Student: Which surface of the bacterial cytochrome c maturation protein CcmE does this nanobody cover?

The target sequence: MMRLRARYWLGGLALGGFIALGISALESTAVPYVSIGEAVRSGARVQVKGTWVREIPPVYESQANLFRFVLQDEHGDRIPVVYAGAKPNNFELAESIVVRGRVIQGELHAEHILMKCPSKYEGGAPLPQ

The starting binder: QVQLQESGGGSVQPGGSLTLSCAASGYTLAFYDMGWFRQAPGKENEGVAAIRAGGGRTTYADSVKGRFTISRDNAKDTVYLRMNSLKPEDTAIYYCASGIWFYSRSGYYIYWGQGTQVTVSS

Structure prediction before any mutation:
Amino acid sequence: MMRLRARYWLGGLALGGFIALGISALESTAVPYVSIGEAVRSGARVQVKGTWVREIPPVYESQANLFRFVLQDEHGDRIPVVYAGAKPNNFELAESIVVRGRVIQGELHAEHILMKCPSKYEGGAPLPQ
Amino acid sequence: QVQLQESGGGSVQPGGSLTLSCAASGYTLAFYDMGWFRQAPGKENEGVAAIRAGGGRTTYADSVKGRFTISRDNAKDTVYLRMNSLKPEDTAIYYCASGIWFYSRSGYYIYWGQGTQVTVSS
Repeated sequence: MMRLRARYWLGGLALGGFIALGISALESTAVPYVSIGEAVRSGARVQVKGTWVREIPPVYESQANLFRFVLQDEHGDRIPVVYAGAKPNNFELAESIVVRGRVIQGELHAEHILMKCPSKYEGGAPLPQ
Repeated sequence: QVQLQESGGGSVQPGGSLTLSCAASGYTLAFYDMGWFRQAPGKENEGVAAIRAGGGRTTYADSVKGRFTISRDNAKDTVYLRMNSLKPEDTAIYYCASGIWFYSRSGYYIYWGQGTQVTVSS
């Protein structure tokens, strides 16, 4: 009955593969919230919460399809943000912005821009309970 | 690639004036804090003047306050340092720098020019 050792070996490989996939999925979803200073120092994929600096108008570079603005965090530090895409809808109305990305050479390169807008500007309220 | 190039240095007699220019290429200068630094022979690099991206606020070292003026022209991607009432102790290599804005003013300056010599002697 040599098939029992083969079953354990195959089960071990399957379990090991599943654990590795689970670890990879957790790492890809666990992006920490950090200050601009921490983002600059680490260079890692992070999330930075802040607001748009209205004194510096945002720029859309149509030739490169790049949207640029300056983000200010809760500590008052500022960093230029670069996003490969158009200006998000309602960008100027956002109460707060979360940028997920990494800092490269003094710029926060955004993968995603998440915005919290005033509730009166949210589309489609849910049906009443 | 980001480049900063200083110009306008030279020799001048005490009491004279010079205006330094710093031309930026490869980025939008309006988004960054800009500063001028100097290094005299045998001395450490010191901050001379800075101008913020937002609001255009300026700061100066005590040794140059009232004599030097920093300004920017974002349409030309250029920063200026107008130096009046120059003294021999202003003799140094002057560097333009750009960086991200930190509330502390401790200077997170990422890009630096190659420098321009200013000499004040009789």

Tutor: It covers a patch of strands and loops with a helix alongside. The binder's CDR1 lies against target I56, V59, R68, V70, P80 and E107, while CDR3 reaches target G37, V40, D77, I79, Q105 and G106. Numbering runs sequentially along each chain, without an antibody scheme. All structures and binding effects here are predicted, not measured.

Student: For the first trial, estimate whether G54R in the binder improves, impairs or maintains binding.

Tutor: It likely impairs it. Binder G54, in CDR2, only grazes target I56, and with arginine there the complex has no reliable predicted arrangement. The loop may need glycine's small size or backbone freedom.

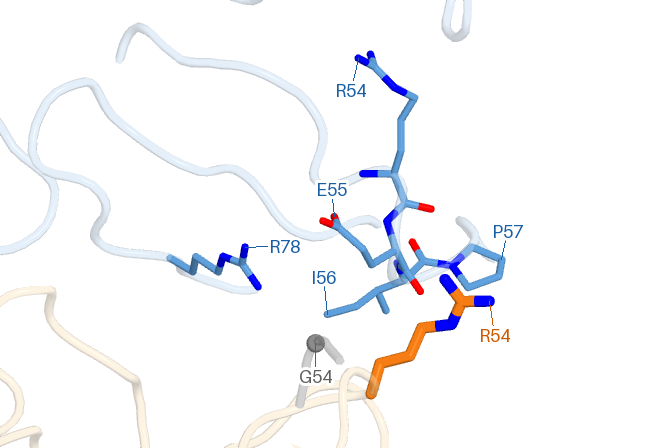
G54R laid onto the earlier pose near target R54, E55, I56 and R78, with the old side chain gray, the new one orange and target residues blue. Only one of the repeated predictions is pictured each time, with dashes for its possible hydrogen bonds; the discussion ignores those that don't recur across predictions.

Student: Would I100T+Y111V hurt the binder's grip?

Tutor: Yes, it is predicted to weaken binding. In CDR3, I100 rests on target I79 and G106, and Y111 hydrogen-bonds to the backbone of target Q105. The variant cannot be placed with confidence. Threonine offers less nonpolar surface and valine has no hydroxyl, so either could be responsible.

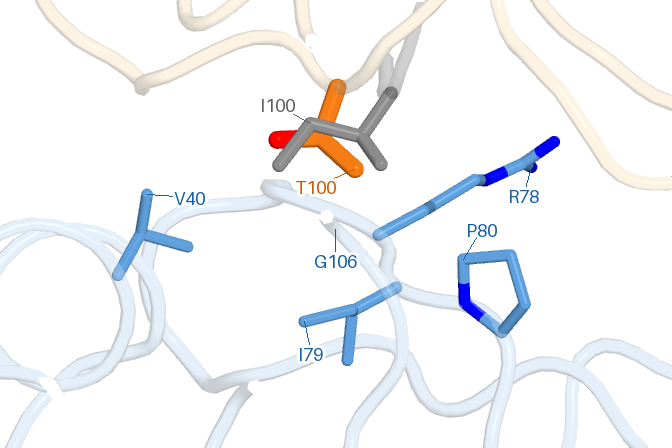
I100T beside target I79, P80 and G106.

Student: Does F102V+Y103F weaken the interaction?

Tutor: Yes, the predicted interaction weakens. Binder F102 lies against target G37 and D77, while Y103 just brushes D77. No dependable pose emerges. Valine may be too short to cover the helix at G37, though the lost tyrosine hydroxyl could also matter.

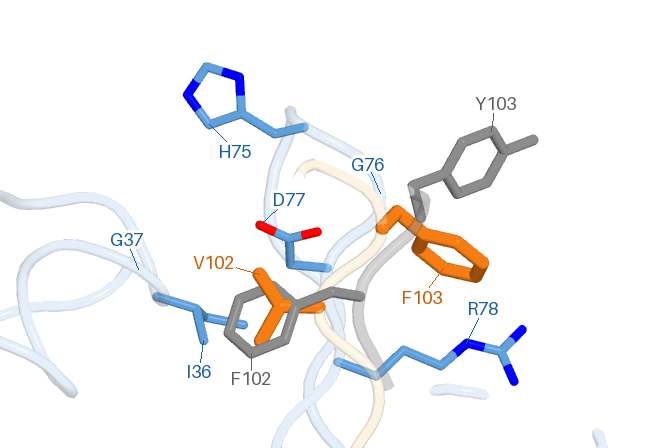
F102V+Y103F near target I36, G37 and D77.

Student: Were the binder to carry A30V+Y108F, how would it fare against the best design so far?

Tutor: Likely on par, so the starting design stays. V30 settles against target I56, which alanine hardly reached, and F108 covers target V40 as tyrosine did, suggesting the hydroxyl is dispensable. Binder F102 gains target I36 and binder I110 gains target G106, but binder F31 loses target P80.

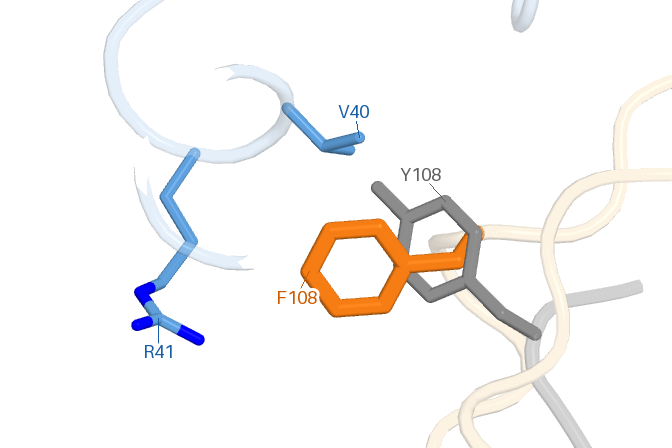
Y108F beside target V40 and R41.

Student: What do you expect from Y32D+Y111F?

Tutor: Likely impaired binding. Binder Y32 sits on target P80 and hydrogen-bonds to target E107, and aspartate would bring a negative charge toward that glutamate. F111 lacks the hydroxyl that presumably bonds to target Q105. The variant's position is uncertain, and the two effects cannot be separated.

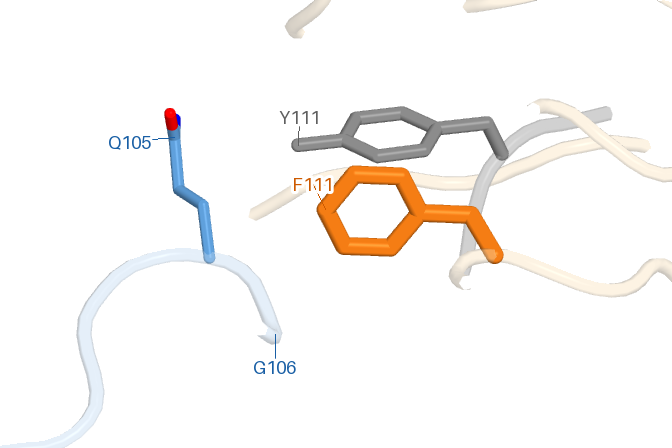
Y111F beside target Q105 and G106.

Student: Would G54R+Y108F loosen the grip?

Tutor: Yes, binding is expected to weaken. The old contacts, binder G54 grazing target I56 and binder Y108 on target V40, give way to an unresolved pose. G54R is the likelier cause, since it does worse alone and Y108F is tolerated alongside A30V.

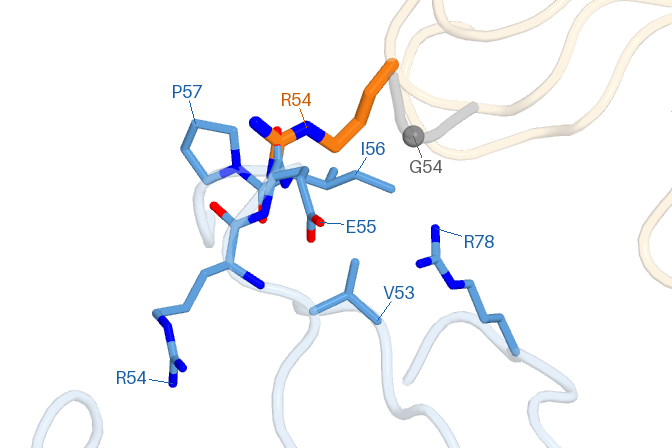
G54R laid onto the earlier pose near target E55, I56 and R78.

Student: Does G54M weaken the interaction?

Tutor: Yes, in the prediction it does, again leaving no trustworthy pose. Methionine is uncharged and might seem to suit the nearby target I56, so charge alone probably does not explain the arginine result.

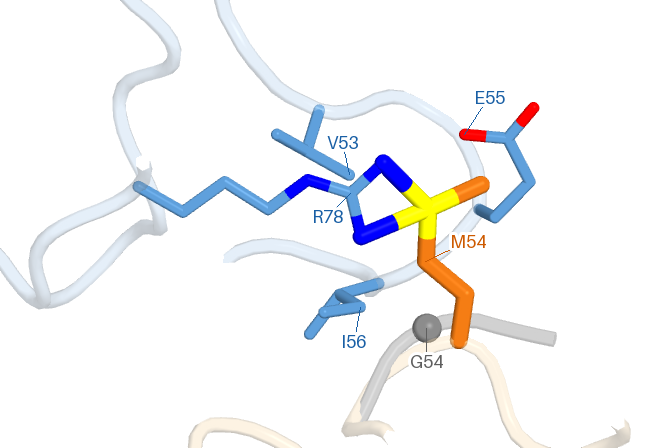
G54M near target E55, I56 and R78.

Student: How would T28S+F31G compare with the best design so far?

Tutor: It would likely do worse. Binder T28 has no steady contact, but F31 nestles among target I56, V59, R68, V70 and P80. Glycine would leave that largely nonpolar patch uncovered, which plausibly explains why the variant finds no settled position.

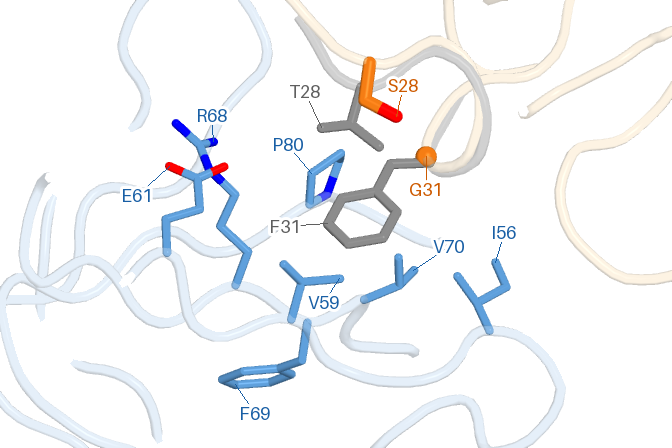
T28S+F31G laid onto the earlier pose near target I56, V59, R68, V70 and P80.

Student: Estimate the effect of G54K+I110M on binding.

Tutor: It likely impairs it. Binder G54 and I110 make only glancing contacts, the latter with target Q105 and G106, yet the pose becomes unreliable. Another long side chain at 54 is the natural suspect, though I110M is not tested alone.

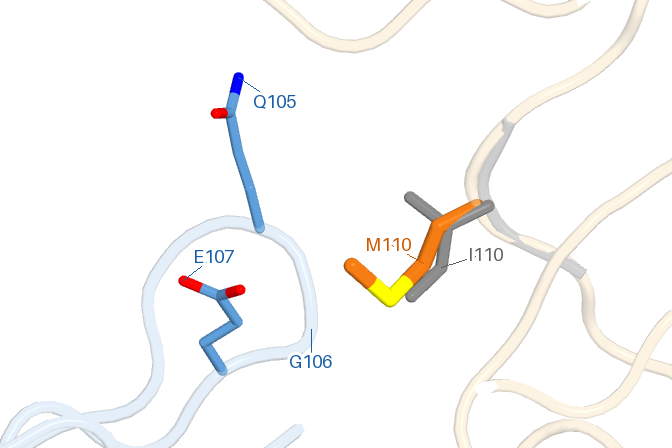
I110M laid onto the earlier pose near target Q105, G106 and E107.

Student: Would G54F+G55Y hurt the grip?

Tutor: Yes, weaker binding is predicted, with no clear placement. These binder glycines skim target I56 and E55, respectively. Two rings could crowd the edge of the interface or reshape CDR2.

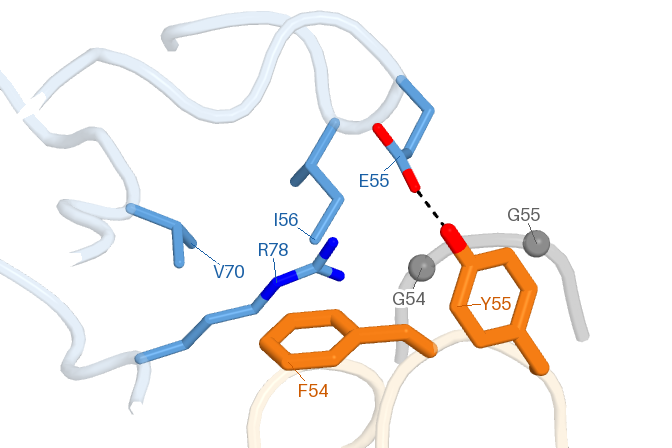
G54F+G55Y near target E55, I56 and R78.

Student: Does I100E weaken the interaction?

Tutor: Yes, the modelled interaction weakens and the pose is in doubt. Isoleucine gives target I79 and G106 a nonpolar partner. Glutamate would probably have to shed water there with nothing to balance its charge.

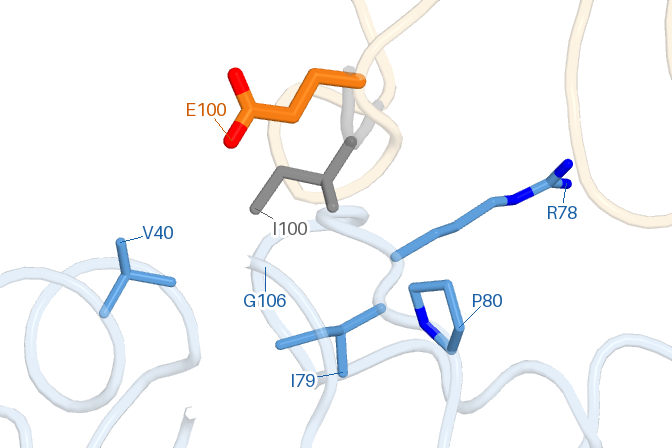
I100E beside target I79, P80 and G106.

Student: Were the binder to carry Y103I+R105G, how would it fare?

Tutor: Likely better, and it becomes the best design so far. Where Y103 hardly met target D77, I103 presses against it and makes a backbone hydrogen bond. Binder position 105 has no steady contact before or after, and binder Y32 now also leans on target E107. Branched isoleucine may position the backbone well, or glycine may let CDR3 relax. Both carry forward.

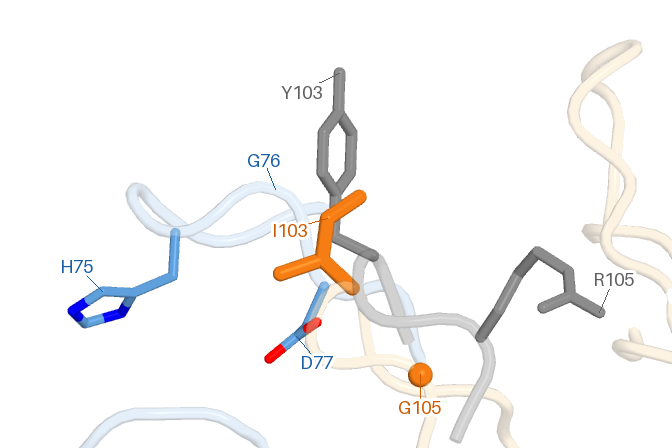
Y103I+R105G near target H75, G76 and D77.

Student: On that design, does G54F+F102K improve, impair or maintain binding?

Tutor: It likely impairs it severely. Binder F102 now spans target I36, G37, V40 and D77, while binder G54 skims target E55 and I56. The variant has no credible pose. Lysine might seem a partner for D77, but it replaces a ring on a mostly nonpolar surface. The added bulk at 54 may share the blame.

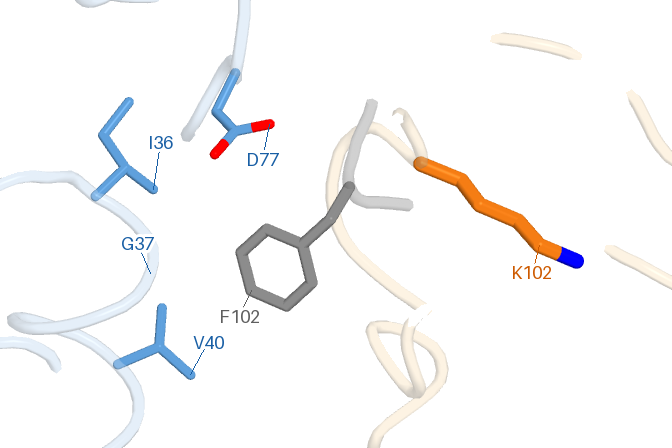
F102K near target I36, G37, V40 and D77.

Student: Would F31W hurt the grip?

Tutor: Yes, it is predicted to weaken binding. Tryptophan keeps target V59, R68, V70 and P80 and adds F69, but loses I56. The larger ring seems to fit this patch less well.

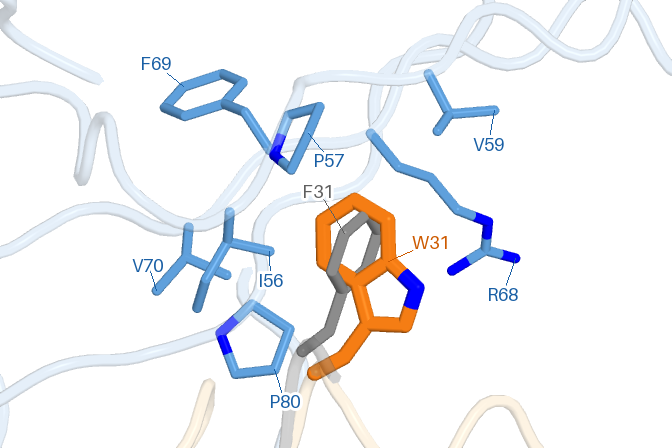
F31W among target I56, V59, R68, F69, V70 and P80.

Student: Does Y32H weaken the interaction?

Tutor: No, the predicted interaction tightens, and Y32H joins the best design so far. Histidine still rests on target P80 and E107, although tyrosine's hydrogen bond to E107 disappears. The contacts do not explain the gain. Perhaps a smaller polar ring sits more comfortably beside the glutamate.

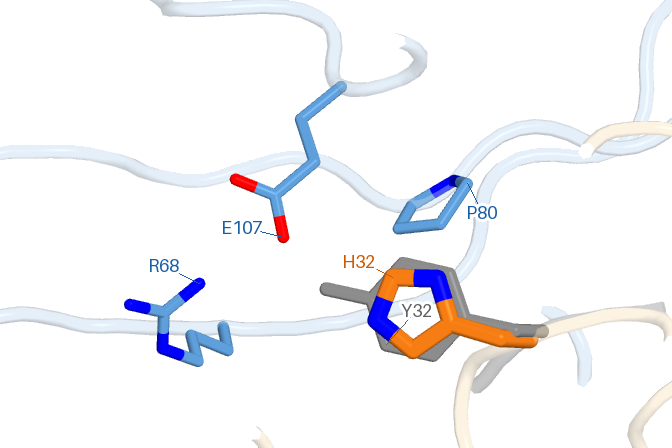
Y32H near target R68, P80 and E107.

Student: How would A30K+Y111H fare against that design?

Tutor: Likely worse. K30 lies against target I56, closer than alanine did. H111 still touches target Q105 but loses tyrosine's hydrogen bond, and binder F31 slips off target P80. Either loss could contribute.

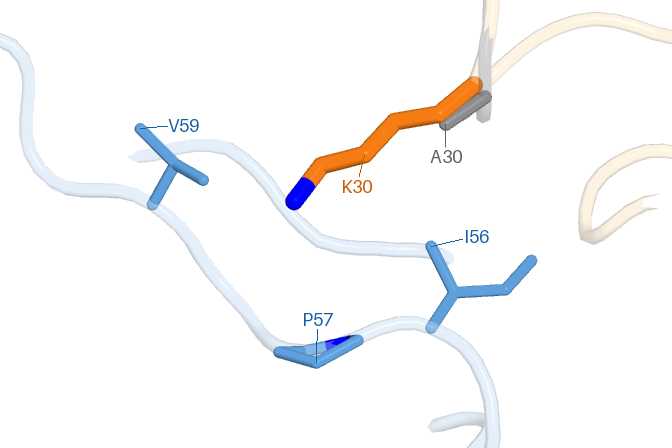
A30K near target I56, P57 and V59.

Student: Estimate what Y111L does to binding.

Tutor: It likely impairs it greatly. Leucine scarcely reaches target Q105, which tyrosine both lay against and hydrogen-bonded. Binder V2 and Y27 pick up contacts with Q105, but binder R52 loses its hydrogen bond to the target G76 backbone, binder I100 leaves target G106, and binder F102 leaves target V40. Y111 therefore seems to steady the wider interface.

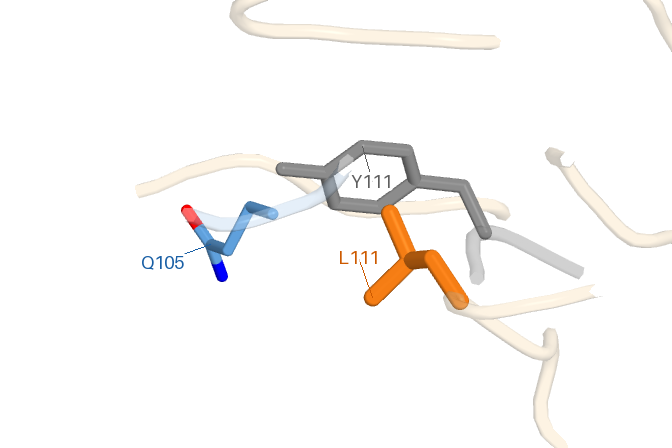
Y111L beside target Q105.

Student: Would L29F+F31L hurt the grip?

Tutor: No, it is predicted to improve it, and both mutations are kept. L31 retains target I56, R68, V70 and P80, trading V59 for F69. Binder position 29 has no steady target contact either way, but binder T28 gains hydrogen bonds to target E61 and R68. The smaller leucine may let CDR1 settle closer, or F29 may reshape the loop. Neither can take sole credit.

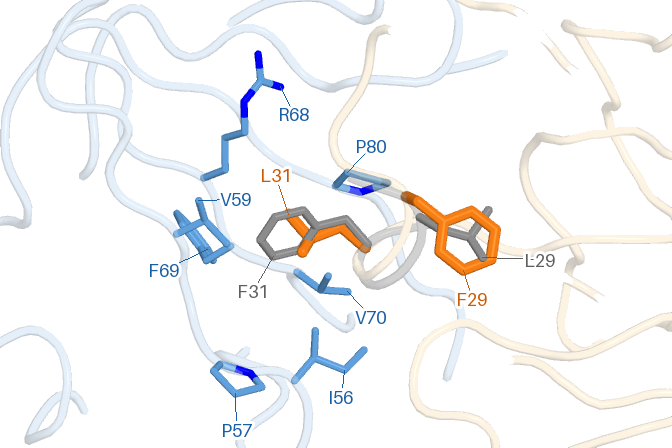
L29F+F31L, with the old binder laid onto the new pose, near target I56, V59, R68, F69, V70 and P80.

Student: Which design is best overall?

Tutor: The one carrying L29F+F31L+Y32H+Y103I+R105G. It is predicted to bind far better than the start, with a confidently modelled interface.

Its sequence: QVQLQESGGGSVQPGGSLTLSCAASGYTFALHDMGWFRQAPGKENEGVAAIRAGGGRTTYADSVKGRFTISRDNAKDTVYLRMNSLKPEDTAIYYCASGIWFISGSGYYIYWGQGTQVTVSS

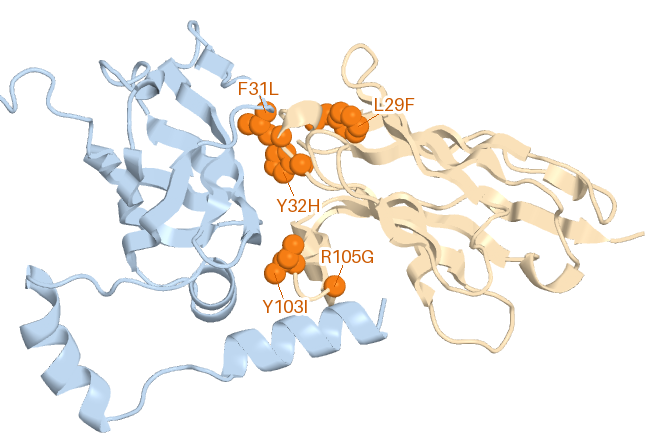
The final complex, with the target pale blue, the binder pale orange and side chains that differ from the start as orange spheres.

Student: What does this target want from a binder?

Tutor: The predictions favor nonpolar side chains of the right size, flanked by hydrogen bonds. In CDR1, that means a medium-sized hydrophobic residue at 31 against target I56, V70 and P80, with T28 bonding to target E61 and R68. Histidine suits 32, and in the final model it does hydrogen-bond to target E107.

In CDR3, they favor I100 on target I79 and G106, rings at 102 and 108 against the helix around target V40, and I103 with its backbone bonded to target D77. Tyrosine is preferred at 111 for target Q105, since every variant replacing it does worse. In CDR2, R52 bonds to the target G76 backbone, despite sitting near the like charge of target R78.

The predictions argue against long or bulky side chains at binder position 54, glutamate at 100 and tryptophan at 31. Glycine at 31, aspartate at 32, and valine or lysine at 102 also look unfavorable, though each appears only alongside another mutation.